Target, a MalT-like TPR region domain-containing protein from a Pirellulaceae bacterium: MADAPFDLLRAQRWFAVECNNAAWELLEKPNRTADETERMLHSAHASVHHWLAVGNELNRLRGMVLLANVYAGEGLSEGAVRYAELALALSEAAGEAQSPFDRATTLAAASRAYSLSGERENAQRFRALARQSAEKLEADDRPVFDQLCPSV

Starting nanobody, numbered sequentially along the chain: DVQLQESGGGSVQAGGSLTLSCTASGLEYGPYLSGWYRQAPGKERELIATITAFGRTNYKDSVQGRFIITRDNTGDNTKSTVTLQMNRLKPEDTAVYYCNTFNMWDGKSTWGQGTRVTVSS

A model of the two together, with the target as the first chain:
């Protein structure tokens, strides 16, 4: 197989980032059209696809959190739970390599996913863990986390 | 690396207006939350207004209706200008105002050096 006519590693990283940003932009949109919903989901999966090829463990963790959030944003509880549980596994393995923000948002995504699936006890447990983890955020960053994760 | 430059501070009489500006460079395209914090003498720094990359705003109750945060992303996507229009200023608004960007990807904050606002009675 011939080499790509461009720097393949750089291109994959670029698309991983651009697709992540496109998915987040659409997730913030309050009334997505059907086409925008499809583009959001495709962008989130495309981003993760590239991170699986060229990313590190934290890239993969953040990709699974993105997927959990886009599925939760569409009320797709099975997908939200699937990707939240993959994110939890990666977060557990990452330990101290992850930031407090990574841990808190992972736990928040899990709480949201379980709430959507009707798993009330798990939703409450992960909400409490997310709040506890958020206490490790810098004091100036805590209000930002509260705005990004309001159900926590 | 992201770099922030604040401007527009100064002194004004109560009831007056000021416009603060924050120019960011070195941004990645997408998910930055931009904000203004302030710190009055002897007080903790407080978040007063935020705007997402896509225009959603939030305000602290003490400034709601008087302050307006806006964002201009025209031109180069690695740069943006965030503006805080401060109306009907009160002596209690006297503080150093800090521009902040919060990278929603990794949770990292970048801070400006601060710009002083003084509101006289």
């Amino acid at each position: 197989m011939a080499d790509a006519p461009f720097d393949l590693l750089r291109a994959q990283r670029w698309f991983a980032v651009e697709c992540n940003n496109a998915a987040w932009e659409l997730l913030e949109k309050p009334n997505r059209t059907a086409d925008e919903t499809e583009r959001m989901l495709h962008s989130a999966h495309a981003s993760v696809h590239h991170w699986l090829a060229v990313g590190n463990e934290l890239n993969r963790l953040r990709g699974m959190v993105l997927l959990a959030n886009v599925y939760a944003g569409e009320g797709l509880s099975e997908g939200a739970v699937r990707y939240a549980e993959l994110a939890l596994a990666l977060s557990e393995a990452a330990g101290e390599a992850q930031s407090p923000f990574d841990r808190a948002t992972t736990l928040a995504a899990a709480s949201r996913a379980y709430s959507l699936s009707g798993e009330r006890e798990n939703a409450q447990r992960f909400r409490a863990l997310a709040r506890q983890s958020a206490e490790k955020l810098e004091a100036d960053d805590r209000p930002v986390f509260d705005q990004l994760c309001p159900s926590v | 690396d992201v770099q922030l430059q604040e401007s527009g501070g100064g002194s004004v009489q109560a009831g007056g207006s000021l416009t603060l500006s924050c120019t960011a460079s070195g941004l990645e395209y997408g998910p930055y939350l931009s904000g203004w914090y302030r710190q009055a003498p002897g007080k903790e720094r407080e978040l007063i207004a935020t705007i997402t990359a896509f225009g959603r705003t939030n305000y602290k109750d003490s400034v709601q209706g008087r302050f307006i945060i806006t964002r201009d992303n025209t031109g180069d996507n690695t740069k943006s200008t965030v503006t805080l229009q401060m109306n009907r200023l009160k002596p209690e608004d006297t503080a150093v105002y800090y521009c902040n960007t919060f990278n929603m990807w990794d949770g990292k904050s970048t801070w400006g050096q601060g710009t002083r606002v003084t509101v006289s009675s």

Nothing here has been tested in the lab: every structure and every effect on binding is a model's prediction.

## Step 1

Does F54N make the predicted binder–target association less stable? No, the modelled association becomes more stable.

In the binder's CDR2, F54 rests against the target's E25 and E28. The smaller N54 keeps only E25, and the backbone of binder G30 forms a new hydrogen bond to target N21. An amide is a reasonable neighbour for glutamate, but these contacts do not establish why the design improves. This variant becomes the current lead.

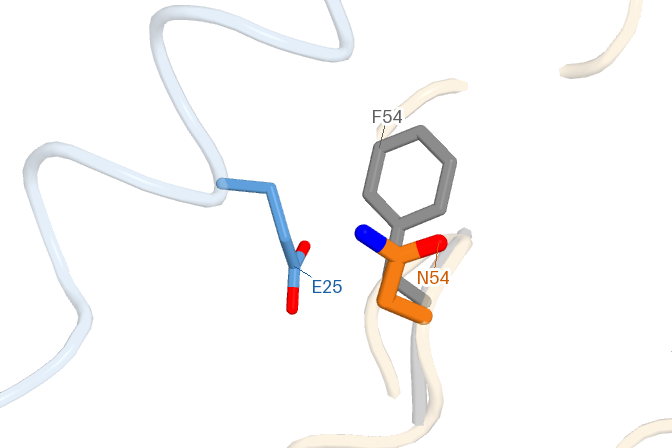
F54N near target E25, with the old binder laid onto the new pose, the old side chain gray, the new one orange and the target's residues blue. The close-ups each come from a single predicted structure, whose polar contacts are dashed; the discussion ignores those that don't recur across predictions.

## Step 2

How does predicted affinity change with S109F? Predicted affinity falls sharply.

S109, in the binder's CDR3, only grazes target D141. With a large ring in place of its small hydroxyl side chain, the binder has no reliable placement on the target, so there are no new contacts to explain the loss. The current lead keeps serine.

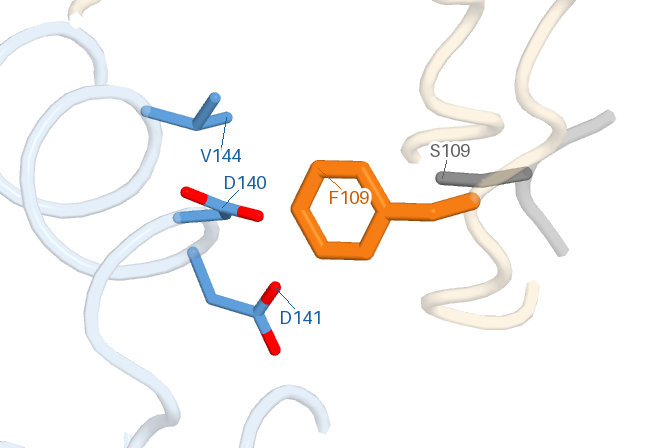
S109F beside target D140, D141 and V144.

## Step 3

Is E28D likely to strengthen binding? No, it is predicted to weaken it greatly.

This is the binder's own E28, in CDR1, which has no lasting contact with the target. Aspartate keeps the charge and is just one carbon shorter, yet the predicted complex becomes uncertain. The contacts offer no explanation, and the change is dropped.

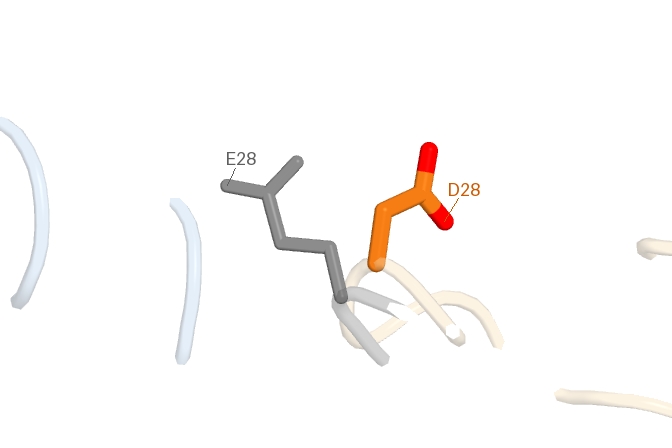
Binder E28D laid onto the earlier design's pose, with no target residue close enough to draw.

## Step 4

Which direction does predicted binding move with Y32L+T50W+N58S? Steeply downward.

In the binder's CDR2, T50 hydrogen-bonds to target Q147 and N58 leans against the same residue, while Y32 in CDR1 has no consistent partner. The variant finds no dependable position. Replacing threonine's hydroxyl with a bulky indole and shortening N58 may disrupt the hold on Q147, but no change can be blamed individually. None is kept.

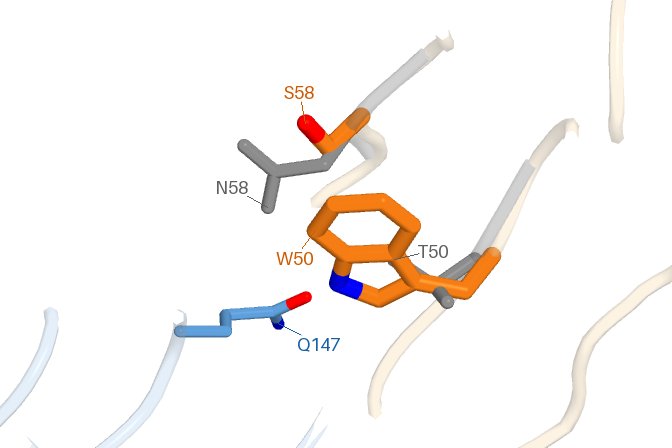
T50W+N58S near target Q147, laid onto the earlier design's pose.

## Step 5

Does Y29D+F102L+S109L make the modelled association less stable? Yes, it is predicted to be far less stable.

Binder Y29 in CDR1 lies against target V17, and binder F102 in CDR3 covers target F101 and V144. The variant gives up both rings, one for a charged group, and enlarges the serine near target D141. Its placement is unreliable. Lost hydrophobic contact is a plausible cause, though the changes cannot be separated. The current lead stands.

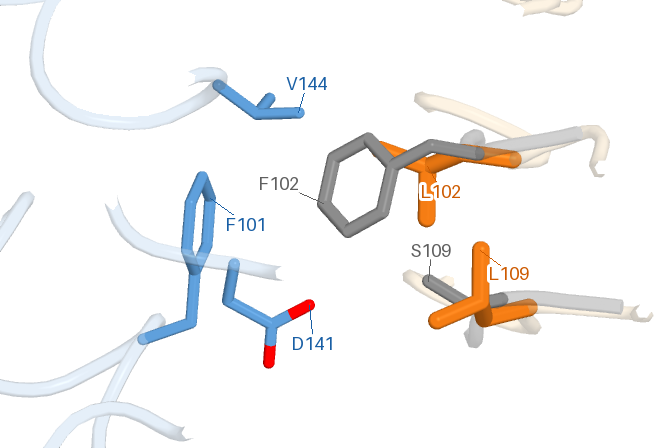
F102L+S109L near target F101, D141 and V144, laid onto the earlier design's pose.

## Step 6

What happens to predicted affinity with S109V? Predicted affinity drops a long way.

Valine replaces the hydroxyl near target D141 with a branched, nonpolar side chain, and again no trustworthy complex emerges. Losing a polar partner for the aspartate might matter in this design, although the serine's contact is faint. The change is discarded.

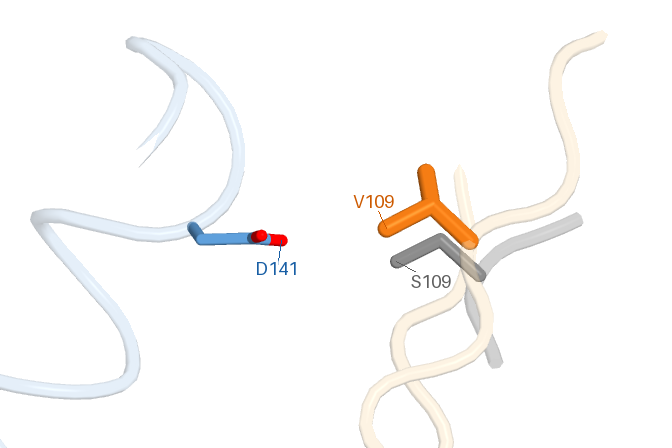
S109V beside target D141.

## Step 7

Is Y32F+M104R+S109F likely to strengthen binding? Yes, the predicted gain is large.

Where binder Y32 had no regular contact, F32 settles against target N21, W24 and L148. In CDR3, R104 keeps methionine's contact with target L148, adds W24 and forms a salt bridge with target E28. Arginine suits such a spot because its long stem can lie along nonpolar surface while its tip reaches an acid. Binder F109 now covers target F101, D141 and V144, and binder F102 extends to L148. The hydrogen bond from binder G30 to target N21 disappears, as does the close fit of binder Y37 against target D140.

The gain probably comes from fuller coverage of the target's hydrophobic residues. S109F alone fared badly in step 2, so its effect appears to depend on one or both of its companions. All three changes enter the current lead.

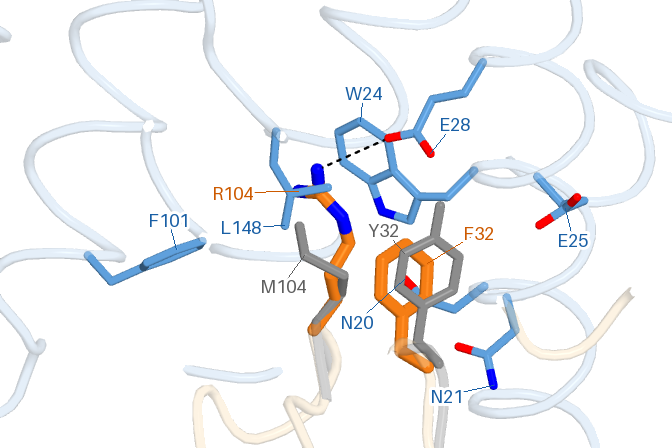
M104R+Y32F among target N21, W24, E28 and L148.

## Step 8

Which way does predicted binding go with T50V+R56K+D106S? Downward, by a wide margin.

Valine matches the shape of binder T50 but cannot make its hydrogen bond to target Q147. Lysine keeps the charge of binder R56, which forms a salt bridge with target E28 from CDR2, but lacks its broad guanidinium group. Binder D106 in CDR3 only brushes target R62. The variant has no convincing placement. As in step 4, suspicion falls on the lost threonine hydroxyl without proof. The current lead is unchanged.

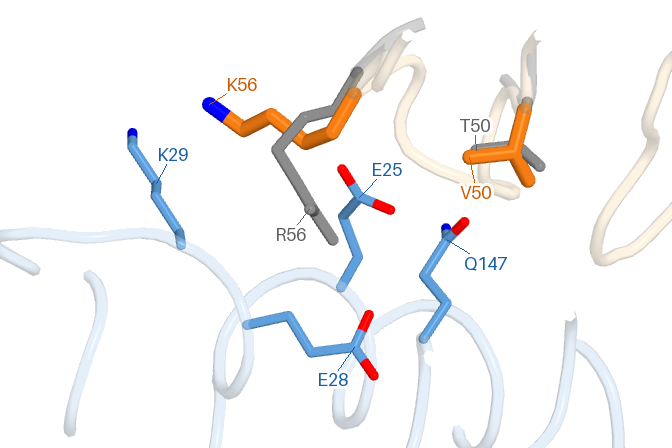
T50V+R56K near target E25, E28 and Q147, laid onto the earlier design's pose.

## Step 9

Does F102W make the predicted association less stable? No, modelled stability is about the same.

Tryptophan touches the same target residues as phenylalanine: F101, V144 and L148. Around it, contacts are traded. For example, binder G30 regains its hydrogen bond to target N21, while binder F32 leaves target L148 and binder L33 leaves target V144. The site seems to accept a larger aromatic ring without rewarding it, and the current lead keeps F102.

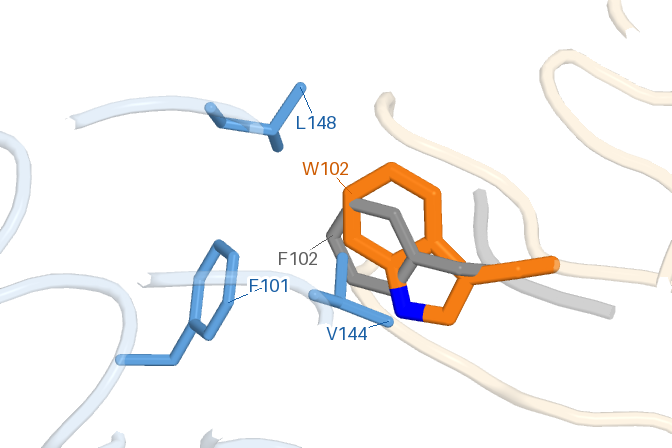
F102W against target F101, V144 and L148.

## Step 10

How does predicted affinity respond to F32L+N54I+F109K? Predicted affinity falls steeply.

Binder L32 holds none of phenylalanine's contacts with target N21, W24 and L148, while I54 stays beside target E25. Binder K109 forms salt bridges with target E138 and D141 but abandons F101 and V144, and binder F102 also loses V144. The new charge pairs apparently cannot make up for the hydrophobic contact lost across the variant. It is set aside.

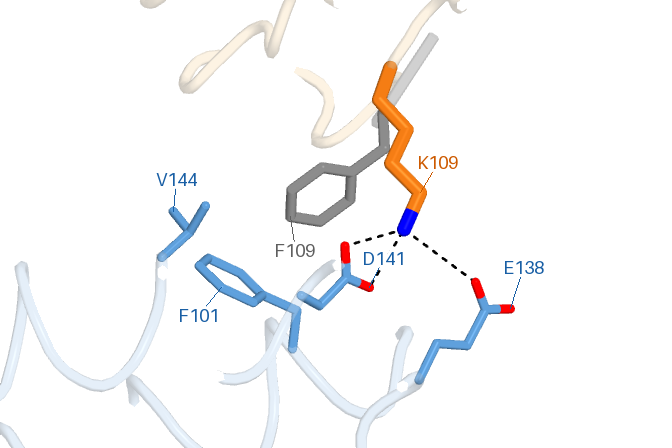
F109K near target F101, E138, D141 and V144.

## Step 11

Is G30T expected to strengthen binding? Yes, predicted binding improves.

In the binder's CDR1, threonine hardly touches target N21, just like the glycine before it. The differences lie elsewhere: binder A53 meets target N21, binder R56 meets target E25, and binder R104 loses its salt bridge with target E28. Threonine restricts the backbone more than glycine does, so it may help indirectly by steadying the loop. T30 joins the current lead.

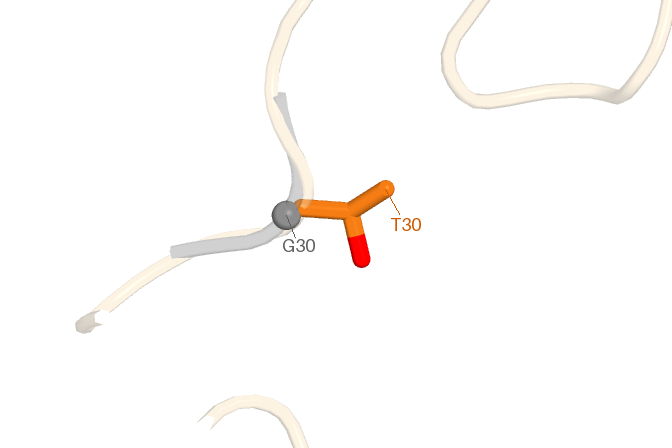
G30T, with no target residue close enough to draw.

## Step 12

Which direction does predicted binding take with F109R? Sharply downward.

Arginine forms a salt bridge with target D141 and a hydrogen bond to the backbone of D140, but gives up the ring's contacts with target F101 and V144. Binder F32 also leaves target L148, and binder L33 leaves V144. This single change supports the reading of step 10: with F32 and R104 present, covering the nonpolar patch seems worth more than pairing with the nearby acids. F109 stays.

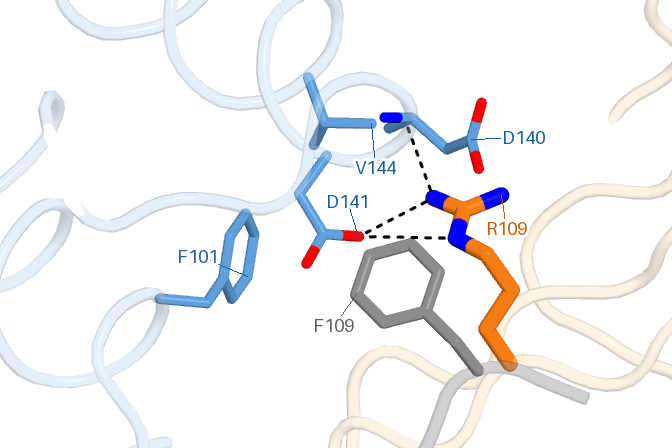
F109R near target F101, D140, D141 and V144.

## Step 13

Does L33F make the modelled association less stable? Yes, predicted stability is much lower.

Binder L33, in CDR1, touches target V144, and phenylalanine reaches Q147 and L148 as well. However, the binder's framework residues Y37 and L47 lose their contacts with target P143 and V144, respectively, and binder R56 loses its salt bridge with target E28. The larger ring may wedge the surfaces apart, gaining contact locally at its neighbours' expense. The current lead retains leucine.

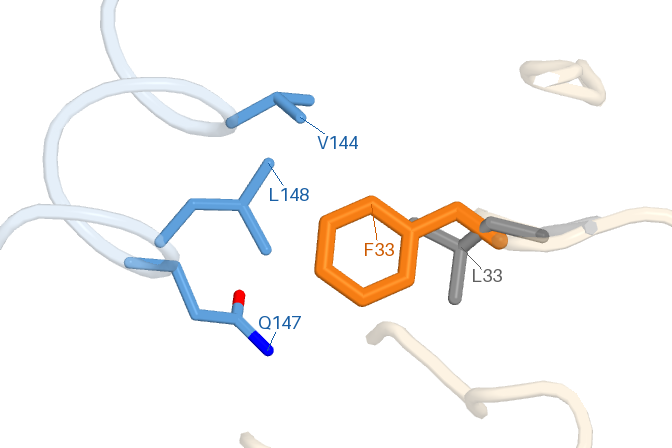
L33F against target V144, Q147 and L148.

## Step 14

What does F32Y+N54F+R104F do to predicted affinity? Predicted affinity falls markedly.

Binder Y32 keeps target N21 and W24 but trades L148 for E25, perhaps because its hydroxyl prefers polar surroundings. Binder F54 adds target N21 and A22 to E25, and binder F104 adds target N20 to W24 and L148. Meanwhile, binder T50 loses its hydrogen bond to target Q147, and binder L47 comes away from target V144. The extra bulk may shift the binder, though this step cannot say which change is responsible. None carries forward.

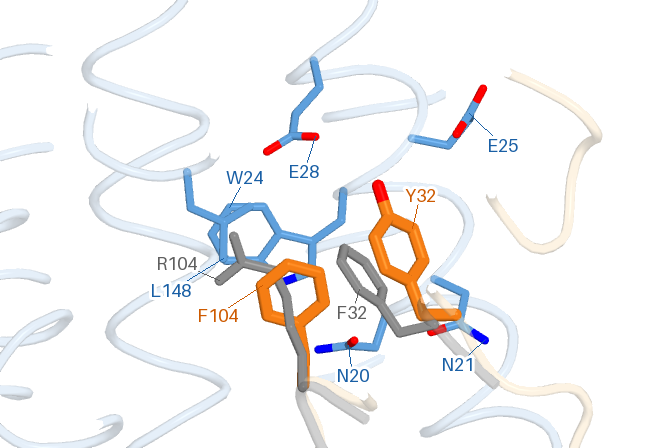
F32Y+R104F among target N20, N21, W24, E25 and L148.

## Step 15

Is N54F alone likely to strengthen binding? No, it is predicted to be roughly neutral.

The ring keeps target E25 and adds N21 and A22, with no net benefit. The advantage of asparagine in step 1 therefore seems to depend on the surrounding design. This result also points to F32Y, R104F or the combination as the source of the loss in step 14. The current lead keeps N54.

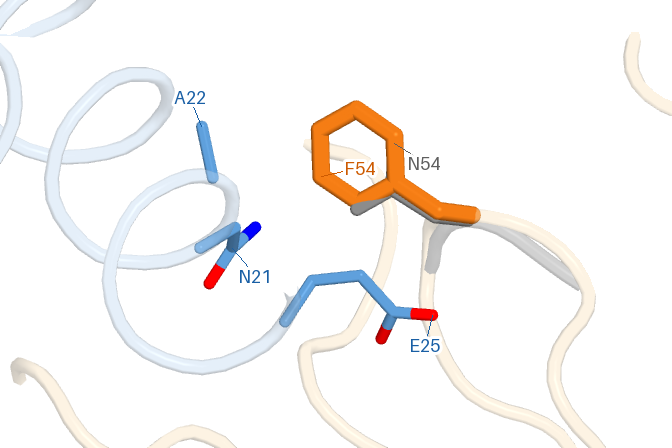
N54F beside target N21, A22 and E25.

## Step 16

Where does predicted binding move with N54D+R104L+F109W? Far downward.

Binder D54 loses contact with target E25, as might be expected of like charges. Binder L104 keeps target W24 but swaps L148 for F101. Binder W109 hydrogen-bonds to target D141 and touches D140 and V144, yet leaves F101. The framework also loosens around target D140, P143 and V144. Any of these shifts could contribute, and the variant is not adopted.

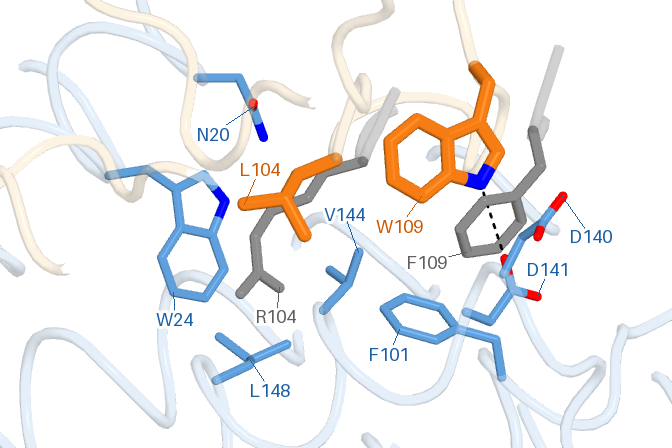
R104L+F109W near target W24, F101, D140, D141, V144 and L148.

## Step 17

Does N58R make the predicted association less stable? No, computed stability hardly changes.

Arginine lies against target Q147, as asparagine does. Nearby, binder R56 loses its contacts with target E25 and E28, including the E28 salt bridge, possibly because the two arginines repel each other. The flat result suggests that this salt bridge is dispensable here. The current lead keeps N58.

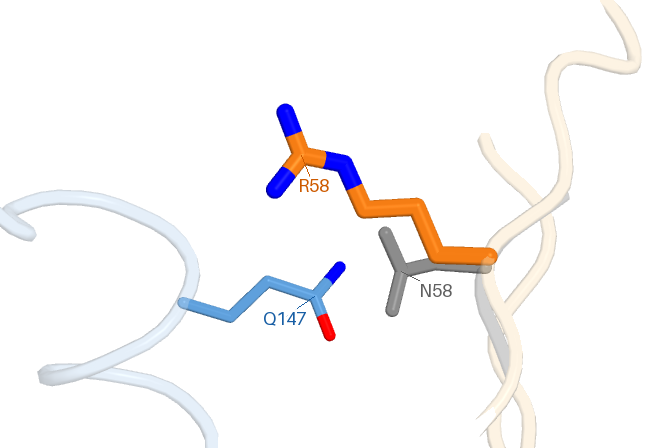
N58R beside target Q147.

## Step 18

How does predicted affinity change with F102I? Predicted affinity drops heavily.

Isoleucine retains target V144 but no longer reaches F101 or L148. Binder Y37 also loses target P143, and binder L47 loses V144. Since tryptophan is tolerated here and leucine belongs to a variant that fared badly, the position probably needs the breadth of an aromatic ring. F102 stays.

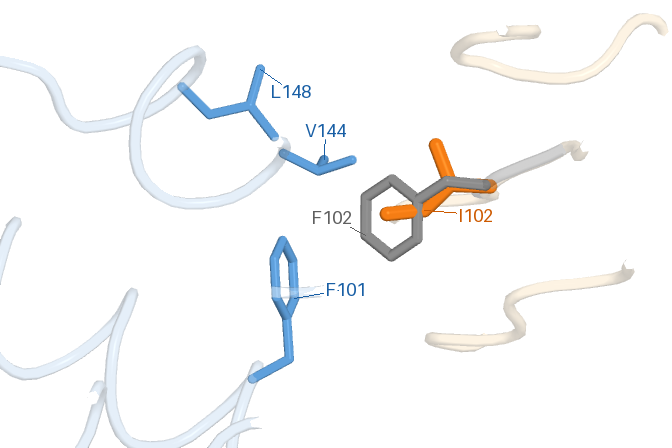
F102I near target F101, V144 and L148.

## What the target wants

The best design is the one from step 11. It carries G30T+Y32F+F54N+M104R+S109F, has a confidently modelled interface and is predicted to bind far better than the start.

Final sequence: DVQLQESGGGSVQAGGSLTLSCTASGLEYTPFLSGWYRQAPGKERELIATITANGRTNYKDSVQGRFIITRDNTGDNTKSTVTLQMNRLKPEDTAVYYCNTFNRWDGKFTWGQGTRVTVSS

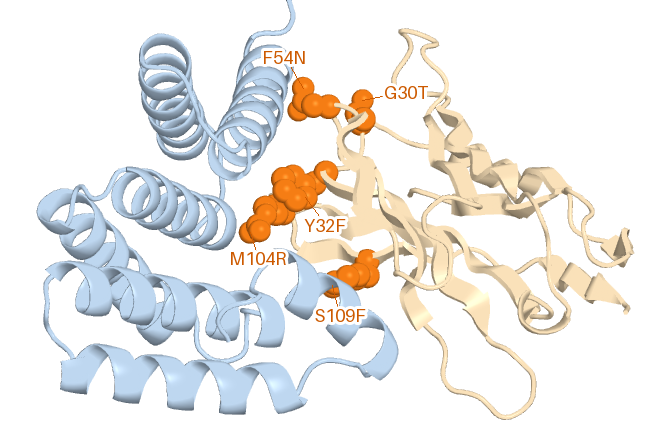
The whole final complex, with the target pale blue, the binder pale orange and the side chains that differ from the start as orange spheres.

Above all, the predictions favor covering the target's helical residues W24, F101, V144 and L148. The binder does this with an aromatic ring at 102, either phenylalanine or tryptophan, and with F32, R104 and F109, which are best adopted together. Leucine is preferred to a larger ring at 33.

Around that core, the favored design keeps binder T50 as a hydrogen-bond partner for target Q147, and framework Y37, R45, L47 and W111 against target D140, P143 and V144. Binder Y29 and W105 flank target V17, though neither is varied alone. Threonine is preferred to glycine at binder position 30, and glutamate to aspartate at 28, despite little direct contact. There is latitude at 54, which takes asparagine or phenylalanine, and at 58, which takes asparagine or arginine.

The predictions argue against trading the ring at 109 for a positive charge, shrinking 102 to an aliphatic side chain or enlarging 33. Less certainly, they disfavor removing the hydroxyl at 50 or placing an acid at 54 beside target E25. Added salt bridges and contacts do little for the modelled binding when they come at the cost of the fit over the hydrophobic surface.